The target is a B30.2/SPRY domain-containing protein from Acanthomorphata.

Target sequence: MEISVQDQQVPSCPVSNTPPAPDDSLRDEPQTRADFIKYDCPLTLDPNTAYREMVLSEGNRKVELTDLVQEYPEHPDRFSHLYQVLCKEGLSGRCYWEVEFEGSVEIAVAYKDLGRSDYYAECAFGCNDKSWSLDINGNSKCFRHKDEETAVPEPRSSRVGVYLDHEAGSLTYYCVCDTTPTLQLLHREETTFTKPLYPGLWVIGSAQLCDLE

Starting minibinder: MSPAFLSILAELNRIVRKALMRPGDAFENDVEFPDGRTRLVRVVVDDDGDDDDPYATVYIYIEGEDEPIPIVFPKDMLPTELLRRVAAAVRAR

The two are predicted to dock like this:
């Protein structure tokens, strides 16, 4: 990070700015919601991965946790003991999607080989090296990866935008507010992704993959 | 499930997860109880490290209470079931 200060408290002191950091890495990034929507990624929730008490609706774009066991067939990809579901799509490009939620949610991406029925840490979003998660959960608002948590700003709404640039290794979470065209930054993660990433949701309550536009 | 119970589940999920991942360590969170009070709840999983013992115990400490609530559970219990049992015990206080 560089801070340039030009001509402030001492009138006779010439200001010599440090060389500007190259900002080329940020010039191609989307900045407004309209920019992000160009990377709209049609996503559907995969009923073969849904925990047995989760109801999928709205063409498999909405999930709700209930106390009623659903009649899902047995499937090796089903989360057997966590309130979690994955999308069918593995992402490896630039993708943007939005999630509207009620209650508590974790909004995640994961490699396909994330655990399903194994020990808790191997399966829970953000608790391992195979998944990344934004956790908006009661008193907890944080980003989690490898069970390391980073506090995030209080979301201004119940609608979260997610931008993935897989090749750049960038995953960014925003809050979408009706009253402004700009997004509230919640967290930016820079890393290296080596496999396609599947969006996922953990819910106590409900969450919906939004139609953009 | 009632909205109050769902809220307690959500507030306990993080600390029960951590306690299962790191037996012996204590984890805590503020929990809003049905009477409207917010109280600190602390959990510790005691897994004695004996692979032949099929059971572990979670100890639940609630602010203002002198004794913890123990719950003995089989080590192969589903985490969602343990979470529900912990939440039910907390709600009852």
């Amino acid at each position: 990070m560089e801070i340039s200060v030009q001509d402030q408290q001492v009138p006779s002191c010439p200001v010599s700015n440090t060389p500007p950091a190259p900002d080329d890495s940020l010039r191609d990034e989307p900045q407004t919601r309209a920019d992000f929507i160009k990377y709209d990624c049609p996503l559907t929730l995969d009923p073969n991965t849904a925990y047995r008490e989760m109801v999928l609706s709205e063409g498999n774009r909405k999930v709700e946790l209930t106390d009623l066991v659903q009649e899902y067939p047995e499937h090796p990809d089903r989360f057997s003991h966590l309130y979690q579901v994955l999308c069918k799509e593995g992402l490896s490009g630039r993708c943007y999607w939005e999630v509207e939620f009620e209650g508590s949610v974790e909004i995640a991406v994961a490699y396909k080989d994330l655990g399903r029925s194994d020990y808790y840490a191997e399966c829970a979003f953000g608790c391992n090296d195979k998944s990344w998660s934004l956790d908006i959960n009661g008193n907890s608002k944080c980003f989690r990866h490898k069970d390391e948590e980073t506090a995030v700003p209080e979301p201004r709404s119940s609608r979260v935008g997610v931008y993935l640039d897989h090749e750049a290794g960038s995953l960014t979470y925003y809050c979408v507010c009706d009253t402004t065209p700009t997004l509230q930054l919640l967290h930016r993660e820079e890393t290296t992704f080596t496999k396609p990433l599947y969006p996922g949701l953990w819910v106590i309550g409900s969450a919906q993959l939004c139609d953009l536009e | 499930m009632s909205p109050a119970f769902l809220s307690i589940l959500a507030e306990l999920n993080r600390i029960v997860r951590k306690a299962l991942m790191r037996p012996g360590d204590a984890f805590e969170n503020d929990v809003e109880f049905p009477d409207g009070r917010t109280r600190l709840v602390r959990v510790v999983v005691d897994d004695d490290g004996d692979d032949d013992d099929p059971y572990a115990t979670v100890y639940i400490y609630i602010e203002g209470e002198d004794e913890p609530i123990p719950i003995v559970f089989p080590k192969d219990m589903l985490p969602t079931e343990l979470l529900r049992r912990v939440a039910a015990a907390v709600r009852a206080r």

All structures here are computed models of the two proteins together, and every binding outcome is predicted from them rather than measured.

## L9F

What happens when L9, which only grazes the target's I204 from the binder's first helix, becomes phenylalanine? The modelled interface deteriorates, and the starting design remains the current lead. The mutant has no reliable placement on the target, so contacts cannot explain the result.

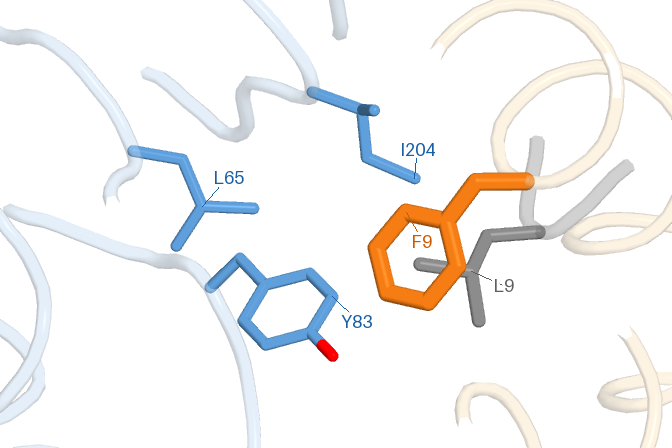
L9F near target residues L65, Y83 and I204, with the old side chain gray, the new one orange and the target's residues blue. The close-ups each come from a single predicted structure, whose polar contacts are dashed; a bond that most other predictions lack is treated as absent in the text.

## N13H

In the same helix, N13 rests against the target's W202. How does histidine compare? The swap is predicted to boost binding, and this mutant becomes the current lead. H13 keeps the W202 contact and also touches and hydrogen bonds to the target's N137. Its ring probably suits a site that offers both aromatic packing and polar partners.

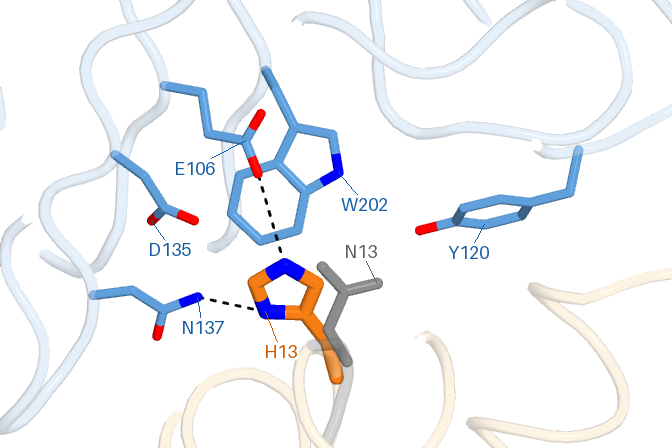
N13H among the target's E106, N137 and W202.

## M21E

Farther along, M21 lies against the target's Y120 and D147. What does a negatively charged glutamate do here? The calculation favors it, and M21E joins N13H in the current lead.

E21 contacts the target's Y119 and Y120 and hydrogen bonds to the Y120 backbone. The binder also shifts: its R14 gains a salt bridge to target E106, plus packing and a hydrogen bond with Y120, while giving up a bond to target S140. The binder's H13 lets go of N137. The benefit may owe as much to this rearrangement as to glutamate's own contacts.

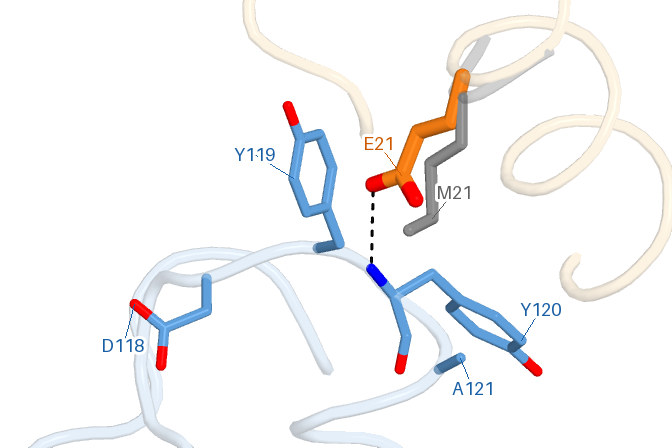
M21E near the target's Y119 and Y120, with the old binder laid onto the new pose.

## L9F in the shifted pose

The binder's L9 now packs against target I204, so how does phenylalanine fare in this setting? It is predicted to be strongly deleterious and is dropped. F9 reaches the target's Y83 as well as I204, so the contacts alone do not explain the decline. With two poor results, a reasonable inference is that the ring is too bulky or rigid here.

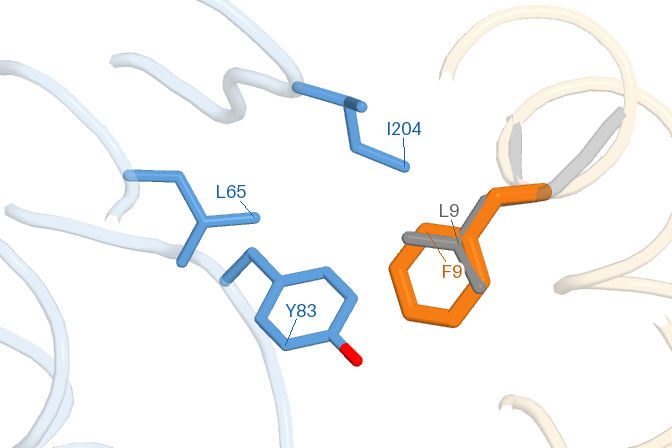
L9F beside the target's L65, Y83 and I204.

## R17H

R17, also in the first helix, leans on the target's Y120 and hydrogen bonds to the backbone of its H81. What if it becomes histidine? The modelled interface improves greatly, and the current lead now carries N13H, M21E and R17H.

H17 sits against the target's L82 and Y120. Elsewhere on the binder, H13 gains a hydrogen bond to target E106, and R14 stops packing against Y120. A compact ring may fit this largely hydrophobic patch better than a long, charged chain, and may help H13 settle one turn away.

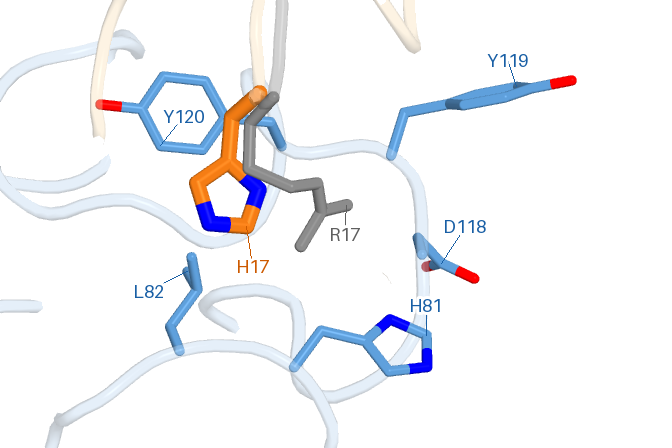
R17H with the target's H81, L82 and Y120.

## E11N

Does the charge matter at E11, a first-helix residue that only skims the target's loop at N137, G138 and N139? Swapping it for asparagine is predicted to be neutral, so the current lead stands. N11 forms a hydrogen bond to N137, which may merely replace one with water.

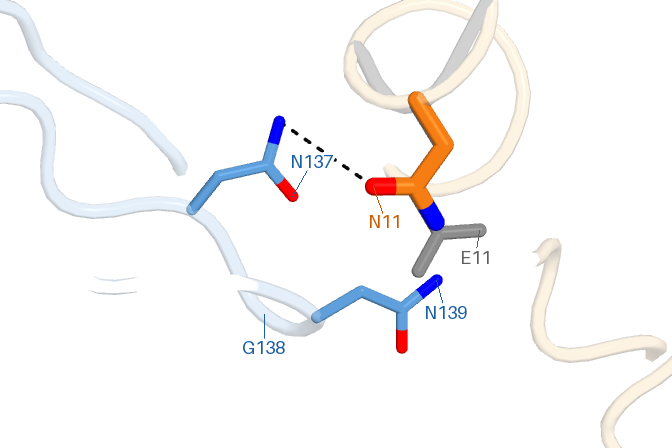
E11N beside target residues N137, G138 and N139.

## D30S

In the binder's first strand, D30 makes a backbone hydrogen bond to the target's N139. What does serine change? The calculation has no clear preference, and the swap is not kept. S30 has no lasting contact with the target, suggesting that the bond contributes little.

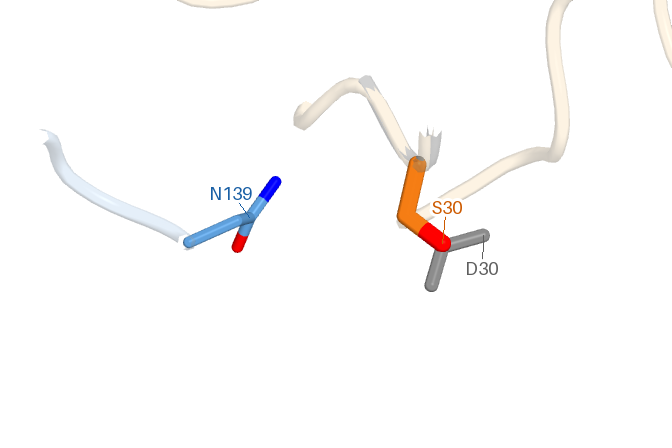
D30S near the target's N139.

## M1S

The binder's opening residue, M1, sits in a loop against the target's T66 and D67. How does a small, polar serine do instead? It is predicted to be harmless but no help, and M1 stays. S1 only brushes D67, so methionine's packing seems dispensable.

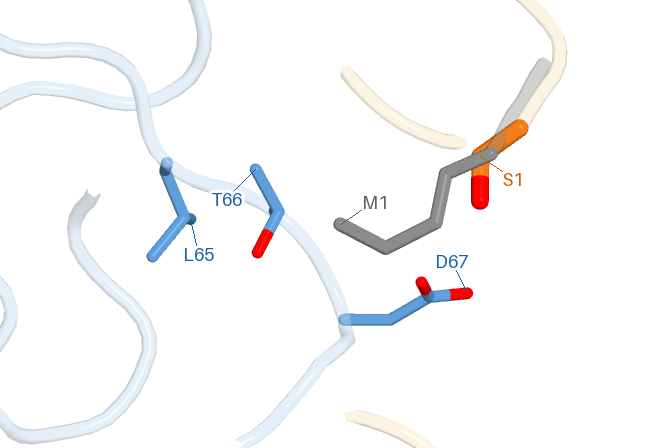
M1S with the target's L65, T66 and D67.

## E11D

What if the binder's E11, at the fringe of target residues N137 to N139, keeps its charge but shortens to aspartate? Predicted binding is about the same, leaving the current lead in place. D11 touches and hydrogen bonds to N139. However, the binder's A10 loses its contacts with target N137 and I204, and its H13 loses the bond to E106, so gains and losses may cancel.

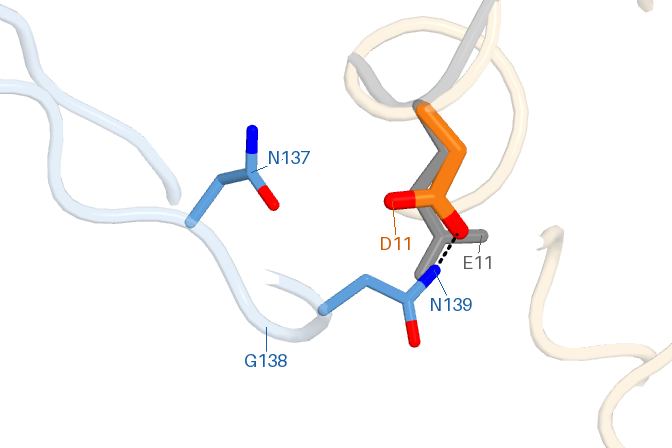
E11D alongside the target's N137, G138 and N139.

## E32M

E32, in the binder's first strand, has no consistent contact with the target. Does methionine make a difference? The modelled interface neither improves nor deteriorates, and E32 is retained. M32 finds no stable partner either, probably because it lies outside the interface.

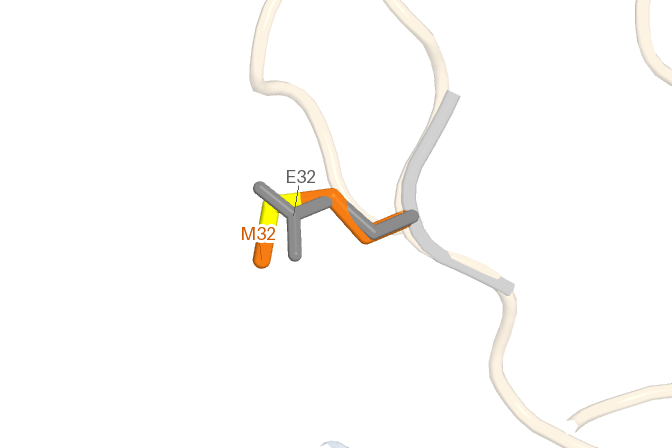
E32M, with no target residue close enough to draw.

## M1R

How does a long, positive arginine compare with the binder's M1, which lies against target T66 and D67? This swap is predicted to be neutral and is set aside. R1 makes only glancing contact with D67 despite their opposite charges, and the binder's A10 comes away from target I204. The chain's end may be too mobile to matter much.

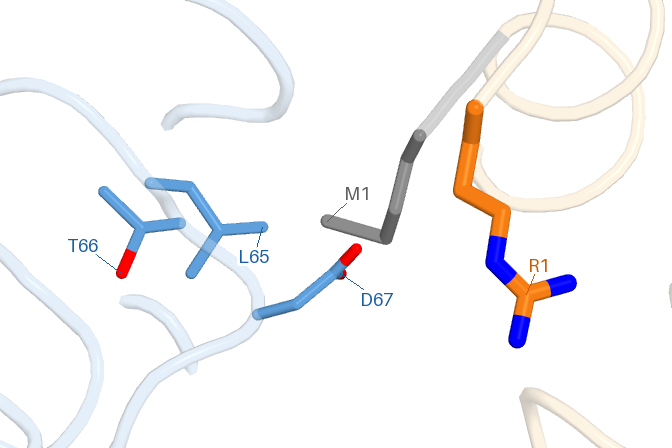
M1R near target residues L65, T66 and D67.

## L6M

Early in the first helix, L6 presses on the target's I204. What comes of a more flexible methionine? The calculation rates the mutant about level with the current lead, which keeps L6. M6 meets the same I204, so one hydrophobic chain apparently stands in for the other.

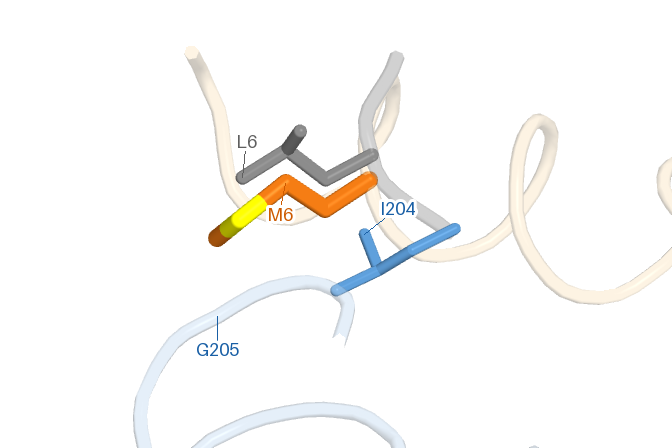
L6M beside the target's I204 and G205.

## L6Y

And if that leucine against target I204 becomes a much larger tyrosine? Predicted binding hardly moves, and L6 again stays. Y6 keeps the I204 contact and hydrogen bonds to the backbone of target L65, while the binder's A10 loses touch with I204. There seems to be room for a ring, though the lost packing may offset the new bond.

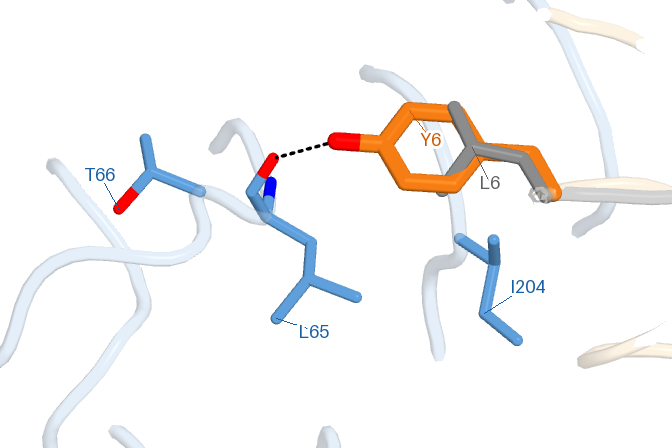
L6Y with the target's L65, T66 and I204.

## H13M

The binder's H13 hydrogen bonds to target E106 and rests on W202. What does a nonpolar methionine do in its place? It is predicted to diminish binding sharply, so histidine stays. M13 packs against the target's Y120 and W202, and the binder's R14 regains packing with Y120, but methionine cannot donate a hydrogen bond to E106. Leaving that carboxylate without its partner likely costs more than the extra packing returns.

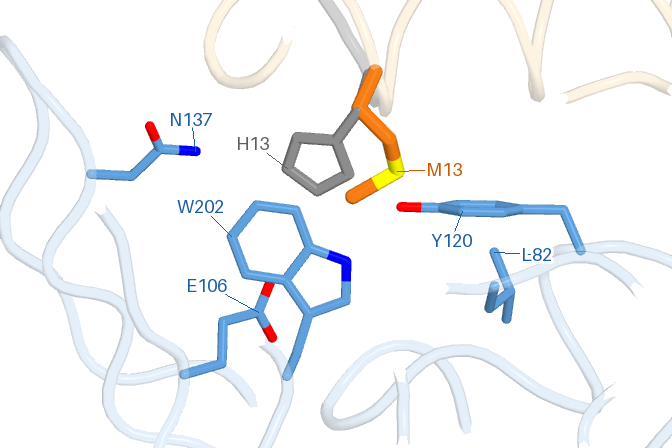
H13M among the target's E106, Y120 and W202.

## R14Y

Next door, R14 forms a salt bridge with target D147, hydrogen bonds to Y120 and lies against the target's similarly charged R144. How does an uncharged tyrosine fare? The calculation disfavors it, and R14 remains. Y14 packs against Y120 and hydrogen bonds to D147, but the salt bridge is gone. That charge pairing is probably worth more than relief from repulsion by R144.

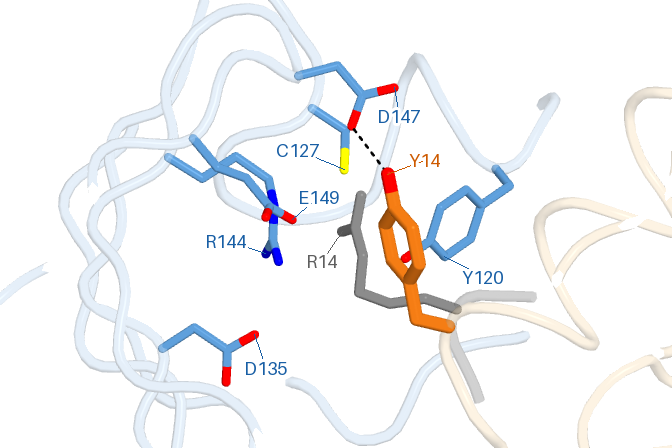
R14Y near the target's Y120, R144 and D147.

## D30Y

What about tyrosine at the binder's D30, whose backbone hydrogen bonds to target N139? The swap is predicted to be neutral and is not carried forward. Y30 makes the same backbone bond, which, together with the serine result, suggests that this side chain matters little.

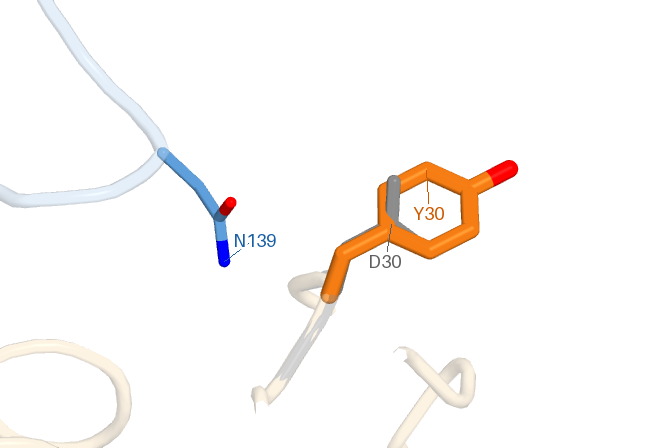
D30Y beside the target's N139.

## What this target wants

The best design carries N13H, M21E and R17H. Its interface is confidently modelled, and it is predicted to bind far better than the starting design.

Final sequence: MSPAFLSILAELHRIVHKALERPGDAFENDVEFPDGRTRLVRVVVDDDGDDDDPYATVYIYIEGEDEPIPIVFPKDMLPTELLRRVAAAVRAR

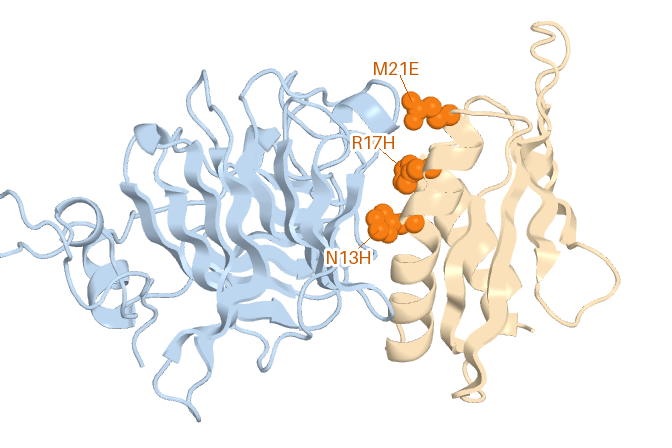
The final complex, with the target pale blue, the binder pale orange and the side chains that differ from the start as orange spheres.

The predictions favor an interface built around the binder's first helix. Position 13 does best with histidine, which can both pack against target W202 and hydrogen bond to E106. Position 17 prefers histidine's compact ring to arginine against target L82 and Y120. At 14, the calculation favors a positive arginine paired with target D147, and at 21, glutamate over methionine beside target Y119.

The binder's second helix adds support, with T80 against target Y51, H81 and Y83, and R84 in a salt bridge with target E53, although no swap tests these contacts. The swaps at binder positions 1, 6, 11, 30 and 32 make little predicted difference, even when they add a hydrogen bond.

The models argue against enlarging the binder's L9 to phenylalanine near target Y83 and I204, trading the polar ring at 13 for hydrophobic packing alone, or giving up the salt bridge at 14.